Substitutions in a helical minibinder designed against CbpM

Target, the chaperone modulatory protein CbpM from Saezia sanguinis (possibly a single domain of it): MNKTTVSATLISTTDPVNADDLAHLCGVQRDWVIRVVEVGILQPMQNTDISQWQFVSQDIARALEARRLEHLLNTNLDAVAMLMELSQEIRRLKSLLQTHGLPY

Starting minibinder, 67 residues: DDDEDDDELRRLIRREIRRIERRIDIAKELWRENNNPGVRDFALDLIKELSEALAPLRRALDEEEDD

A model of the two together, with the target as the first chain:
Amino acid sequence: MNKTTVSATLISTTDPVNADDLAHLCGVQRDWVIRVVEVGILQPMQNTDISQWQFVSQDIARALEARRLEHLLNTNLDAVAMLMELSQEIRRLKSLLQTHGLPY
Amino acid sequence: DDDEDDDELRRLIRREIRRIERRIDIAKELWRENNNPGVRDFALDLIKELSEALAPLRRALDEEEDD
Repeated sequence: MNKTTVSATLISTTDPVNADDLAHLCGVQRDWVIRVVEVGILQPMQNTDISQWQFVSQDIARALEARRLEHLLNTNLDAVAMLMELSQEIRRLKSLLQTHGLPY
Repeated sequence: DDDEDDDELRRLIRREIRRIERRIDIAKELWRENNNPGVRDFALDLIKELSEALAPLRRALDEEEDD
């Protein structure tokens, strides 16, 4: 058994994580997590003190995507946020077309 | 009347066309105002994908009108 693989399998994607845990998962500092919330990439369930922010698996996936785009494009989080919103709109549209049986 | 369901689908399609057109405008503005080549190339790809999504919606709207 690969111990690293077992450890990754034991990480539950359904359990909420806090901002420090999210930063660890993305390989970033806590300030980075603050900025992705500020630019609208993430919206924590509780709009209160940062110590009480909770993120679910969908938020983790979005944060990892934001980090990937930031590195890939060598750009800032404001631009990344706009690109991600547009990409999400495309995915929503494709799902809508499929639901209505329309070709895409 | 069965026409009520068709009318609602047509309104949905028109709404989505307008939404996509607004998103294309946003992506074009990002492309115009941003001088980072990676961001510009990404924005162009998004414009292309959004424009391609318009074709099936416009066809669906035309088919509903012809029927």

The site was a largely helical stretch of the target from L69 to Y104, so residues numbered 69 or higher below are the target's and lower numbers are the binder's. Nonpolar side chains, among them L73, M82, L83, L86, I90, L93 and L97, ran along it, flanked by the charged E85, E89, R92 and K94. The binder laid two helices against this surface, and N36 in their connecting loop hydrogen-bonded to the backbone of target L73 and N74. All structures and outcomes reported here were computed, and none was measured in an experiment. Each mutant was built on the current lead, initially the starting design, and compared with it.

R23->M + A53->N underperformed in silico. In the first helix, R23 had rested against target L86 and E89, while A53 in the second helix had only grazed L93. The mutant could not be placed on the target with confidence. Removing a positive charge near E89 or bringing a polar amide near a leucine could each have been costly.

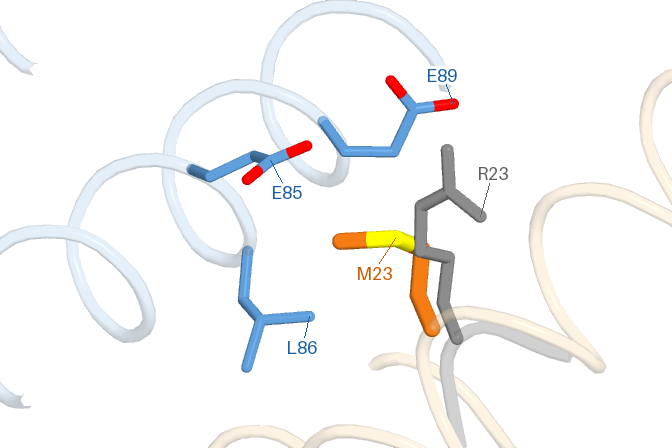
R23->M beside target E85, L86 and E89, with the old side chain in gray, the new one in orange and target residues in blue. The close-ups each come from a single predicted structure, whose polar contacts are dashed; only those that persist from model to model count as bonds in the text.

With R19->E + V39->M, computed binding went down sharply, and no reliable complex emerged. R19 had formed a salt bridge with target E89, although it also lay near R92, and glutamate would turn that bridge into a repulsion. V39, early in the second helix, had packed against target T75, where the longer methionine may not have fitted.

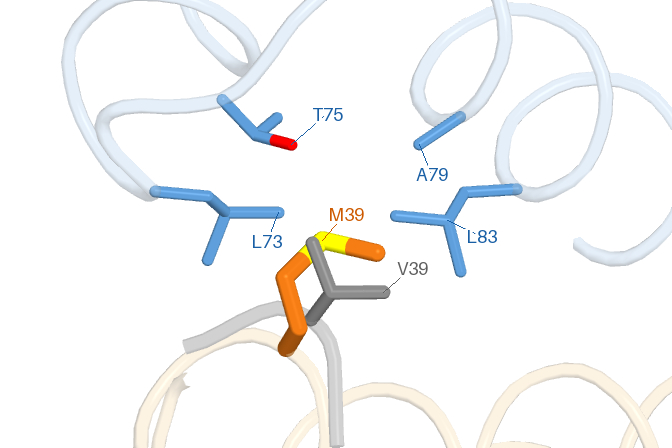
V39->M with target L73, T75, A79 and L83.

V39->I + L57->V was far inferior by the score. The substitutions enlarged the side chain facing target T75 and shortened the one touching L97. The binding mode was left uncertain, but crowding at one end of the second helix and lost reach at the other were both plausible.

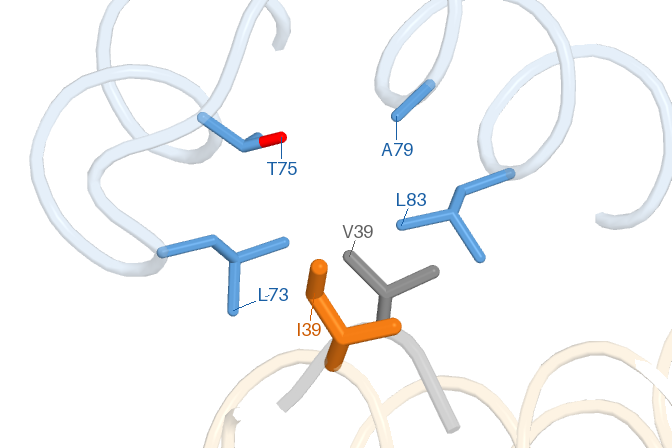
V39->I amid target L73, T75, A79 and L83.

The predicted effect of F42->L + L46->T was negative. F42 had contacted target L69 and L83, and L46 had lain across L83, L86, S87 and I90. The model found no convincing arrangement for the mutant. Threonine is partly polar and favors helices less than leucine does, which may have mattered in this nonpolar patch.

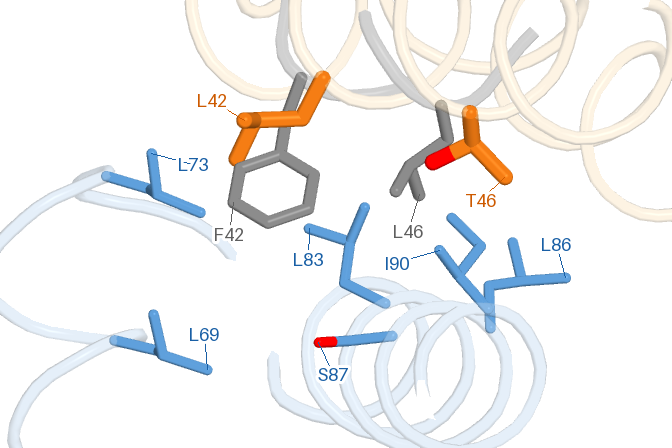
L46->T and F42->L facing target L69, L73, L83, L86, S87 and I90.

N34->L + A60->I was much less likely to bind, by the model, and its position on the target was unresolved. N34 in the loop had been at the fringe of target A79, and A60 had packed against L102. Asparagine often supports turns and isoleucine needs more room than alanine, so added hydrophobicity may have come at the expense of loop shape or fit.

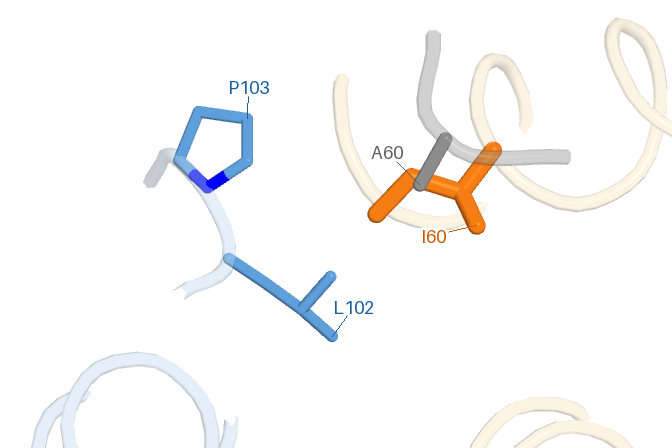
A60->I next to target L102 and P103.

E16->D + A27->L + E49->Y underperformed by a wide margin in silico. E16 had paired with target R92 and touched L96, A27 had sat just at the edge of L86, and E49 had combined packing on I90 with a salt bridge to K94. No dependable structure was obtained. The mutant shortened one bridging side chain, uncharged the other and added bulk near L86, so several causes were possible.

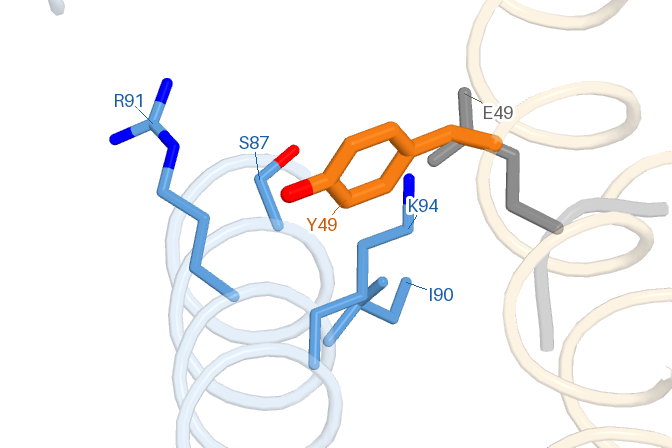
E49->Y with target S87, I90, R91 and K94.

L12->F + F42->L was inferior by the score. F12 kept the contact with target H100 and also reached L96. L42 retained L83 but exchanged L69 for L73, and binder L30 gained a contact with A79. These contacts did not explain the decline.

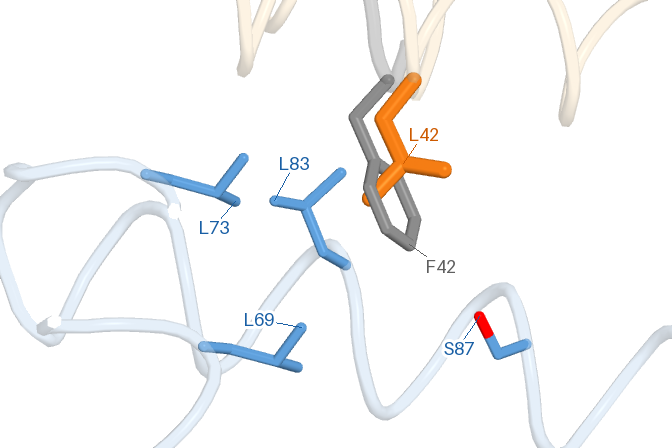
F42->L near target L69, L73, L83 and S87.

Computed binding also went down for I26->K + F42->L, which gave no well-defined complex. I26 had only brushed target M82 and L86. F42->L had now appeared in three unfavorable mutants, suggesting that it was unhelpful in the starting design, although it was never tested alone.

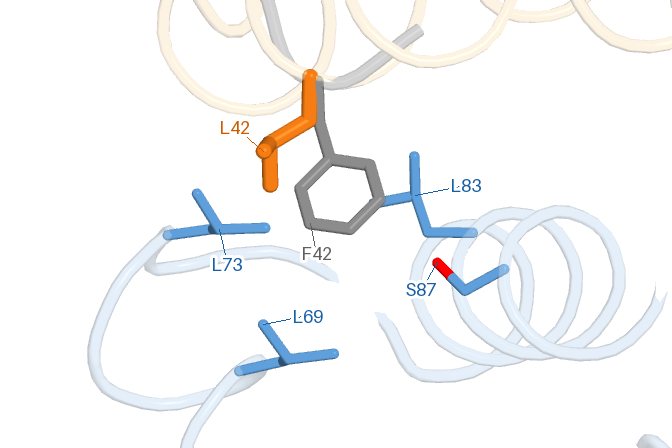
F42->L and the surrounding target L69, L73, L83 and S87.

F42->K + L46->A greatly outperformed the starting design in silico and became the current lead. K42 packed against target L73 and L83 in place of L69 and L83, as lysine's long hydrocarbon stem allows. A46 retained only L86 from the leucine's broad footprint. Elsewhere, binder A27 gained packing on L86, V39 on L83 and E52 on Y104, while L9 lost H100. Removing bulk from the second helix may have let the binder settle more closely, though the two substitutions could not be credited separately.

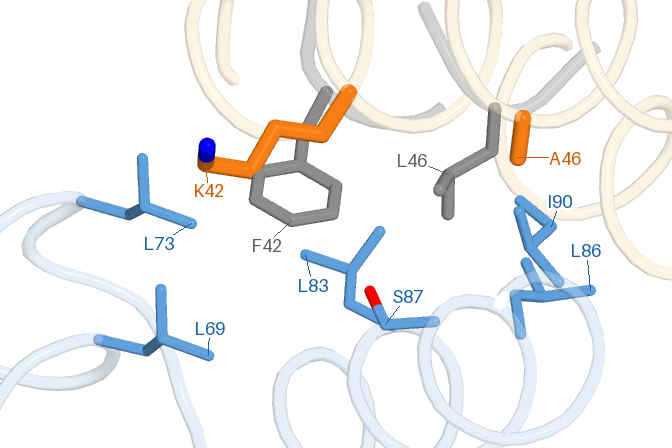
L46->A and F42->K against target L69, L73, L83, L86, S87 and I90.

For A27->M + L30->I + K42->Q, the predicted effect was strongly negative. In the lead, A27 lay against target L86, L30 against M82 and L83, and K42 against L73 and L83. The mutant could not be docked with any certainty. As with the earlier leucine, a larger residue at position 27 may have obstructed close approach, but the other two substitutions also altered this patch.

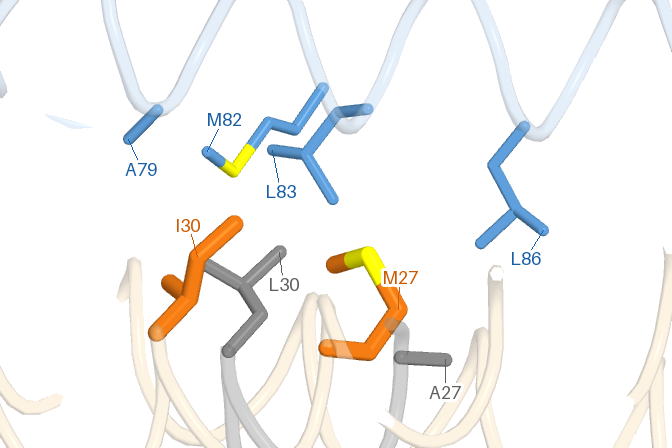
L30->I and A27->M with target A79, M82, L83 and L86.

L12->S + V39->Y was far less likely to bind, by the model, and lacked a trustworthy structure. L12 had no persistent target contact in this lead, whereas V39 nestled among L73, T75, A79 and L83. Tyrosine was probably too large for that space. Methionine, isoleucine and tyrosine at position 39 had all accompanied large losses, each alongside another substitution.

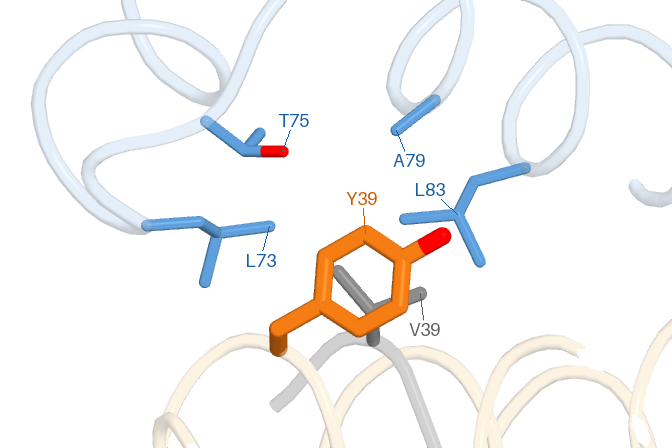
V39->Y among target L73, T75, A79 and L83.

Computed binding went up with R23->F + P56->I, and both were carried forward. F23 kept the packing on target L86 and E89 while giving up a salt bridge that R23 had made with E85 in the preceding lead. I56 reached L97 and P103 as well as Y104, which the proline had already touched. Binder E49 gained a backbone hydrogen bond with Y104, and E52 lost its packing there. Broader nonpolar coverage and the removal of a proline from the helix may have outweighed the lost bridge.

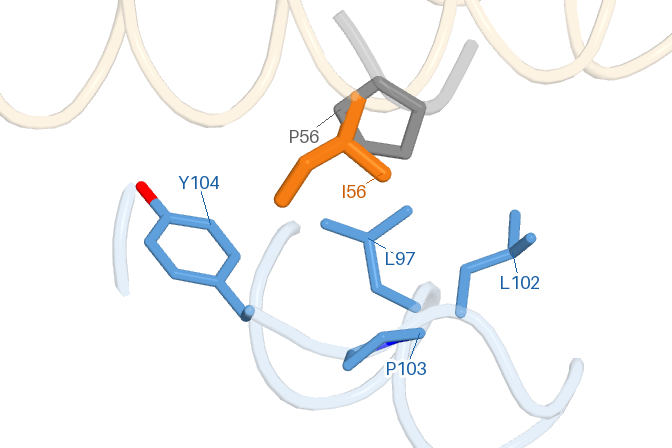
P56->I beside target L97, L102, P103 and Y104.

L9->N + L12->I left computed binding essentially unchanged, and the lead was retained. In that lead, both leucines touched target H100, and L12 also touched L96. Neither replacement held a lasting contact, which suggested that this end of the first helix contributed little.

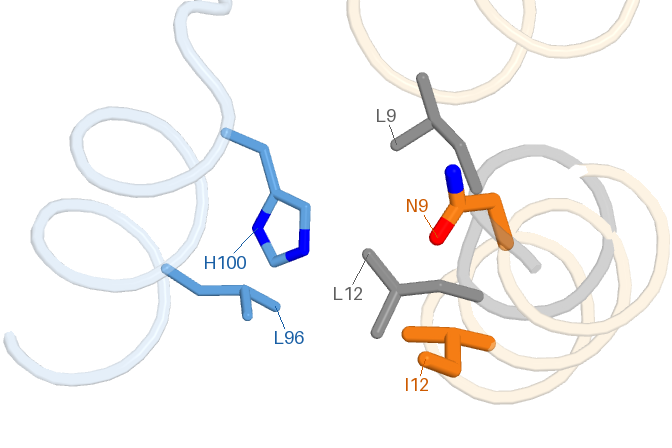
L12->I and L9->N near target L96 and H100.

E16->R + L30->K + L50->N proved markedly inferior by the score, with no credible placement on the target. Arginine replaced the acidic partner of target R92 with a like charge. Lysine introduced charge where L30 had covered M82 and L83, and asparagine put a polar group where L50 had met I90. Any of these could have accounted for the loss.

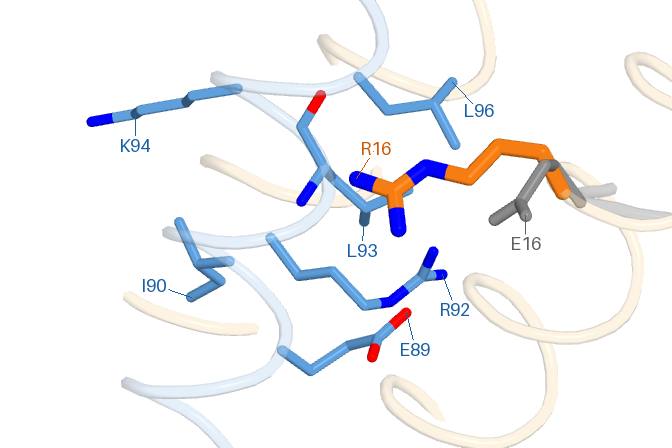
E16->R, with the mutant overlaid on the earlier design's pose, near target E89, I90, R92, L93, K94 and L96.

L9->Y + I26->K + E52->H outperformed the current lead in silico and replaced it. Y9 preserved the contact with target H100. Whereas I26 had been marginal, K26 packed on M82 and formed a salt bridge with E85, a natural fit for a nonpolar stem with a charged tip. H52 packed against Y104, which E52 had scarcely reached, and binder A60 gained contact with L102. The new salt bridge was a plausible contributor, but I26->K had earlier been part of an unfavorable mutant, so any benefit may have depended on the surrounding residues.

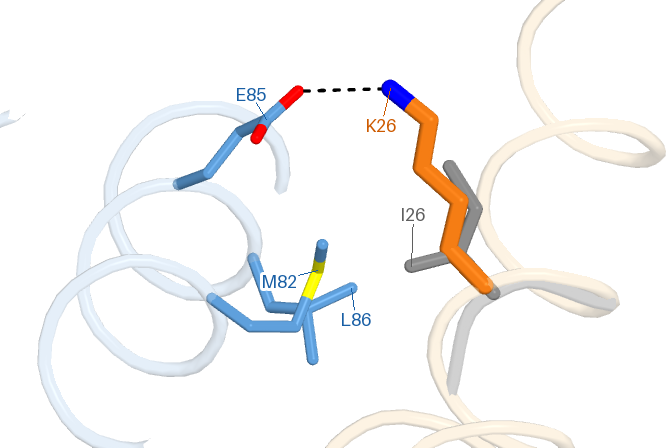
I26->K with target M82, E85 and L86.

F23->Y + K42->L + K48->A was about as likely to bind as the lead, by the model, and was not kept. Y23 added a hydrogen bond to target E85 but lost L86. L42 touched L73 and L83 just as lysine had, and position 48 had no stable target contact in either form. The charge of K42 therefore seemed dispensable in a design that also carried A46.

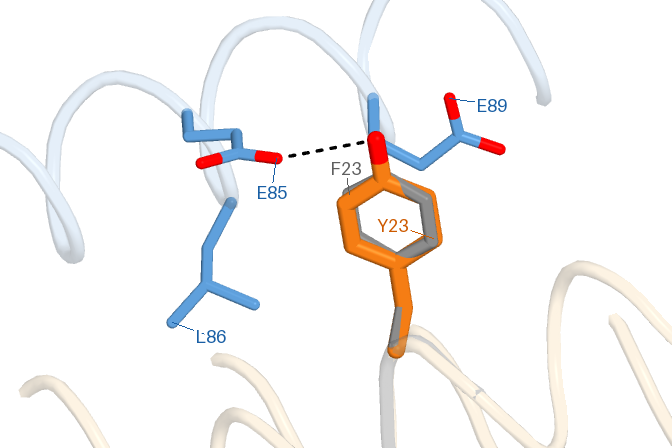
F23->Y facing target E85, L86 and E89.

The predicted effect of F23->Y + E49->A was neutral, leaving the lead in place. Y23 again hydrogen-bonded to target E85, this time keeping L86. A49 lost the salt bridge with K94 and a side-chain hydrogen bond to Y104, but preserved the I90 packing and the backbone hydrogen bond. Either these polar side-chain contacts mattered little or the gain and losses offset each other.

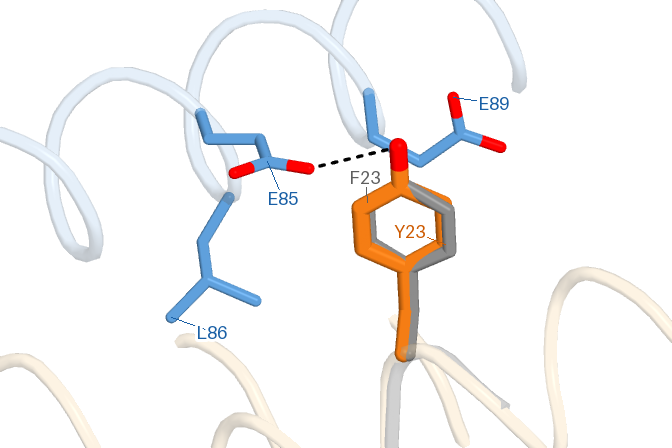
F23->Y alongside target E85, L86 and E89.

E49->Q + L50->M performed on a par with the lead in silico and was not adopted. Q49 replaced the salt bridge to target K94 with a hydrogen bond and kept the I90 packing and the backbone bond to Y104, though not the side-chain one. M50 packed on I90 as leucine had, while binder F23 lost contact with L86. This again suggested that position 49 did not need a charge.

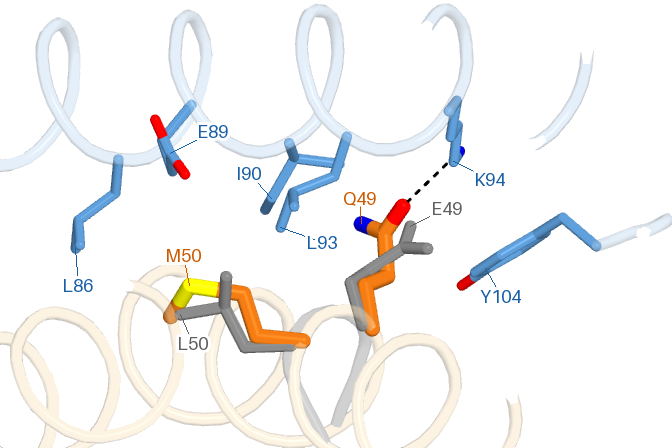
E49->Q and L50->M with target L86, E89, I90, L93, K94 and Y104.

The best design overall carried L9->Y + R23->F + I26->K + F42->K + L46->A + E52->H + P56->I. It was far superior to the start by the score, and its interface was predicted with confidence.

Its sequence was: DDDEDDDEYRRLIRREIRRIERFIDKAKELWRENNNPGVRDKALDAIKELSHALAILRRALDEEEDD

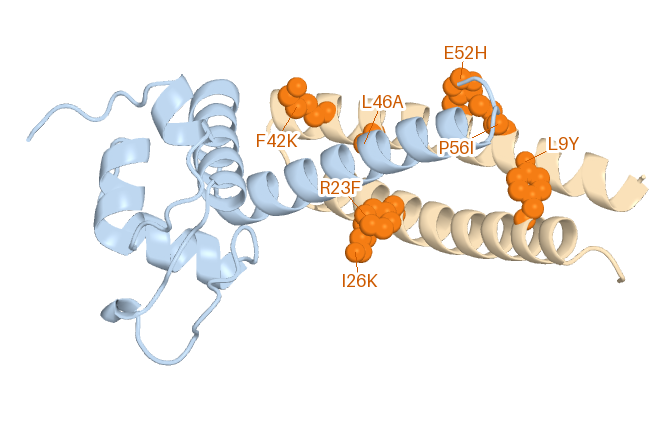
The final complex, with the target in pale blue, the binder in pale orange and side chains that differ from the start as orange spheres.

The predictions favored close, mostly nonpolar packing along the target's surface from L73 to I90, without excess bulk. That meant alanine at binder positions 27 and 46 against L86, valine at 39, leucine at 30 over M82 and L83, and leucine or methionine at 50 against I90. With A46 present, lysine or leucine served at 42. Larger side chains were accommodated at 23, where phenylalanine or tyrosine lay over E85 and E89, and at the far end of the site, where I56 and H52 met Y104 and I56 and L57 met L97. The favored design also kept I20 against L93 and the hydrogen bonds from N36, neither of which was varied.

Along the charged flank, the predictions favored binder E16, R19 and K26 opposite target R92, E89 and E85, respectively, while the charge at 49 and the contacts from 9 and 12 appeared less important. They disfavored mutants that enlarged positions 27, 39 or 60, shortened 57, reversed the charge at 16 or 19, or put polar side chains at 30 or 50. Because every mutant combined substitutions, these preferences remained inferences about individual positions.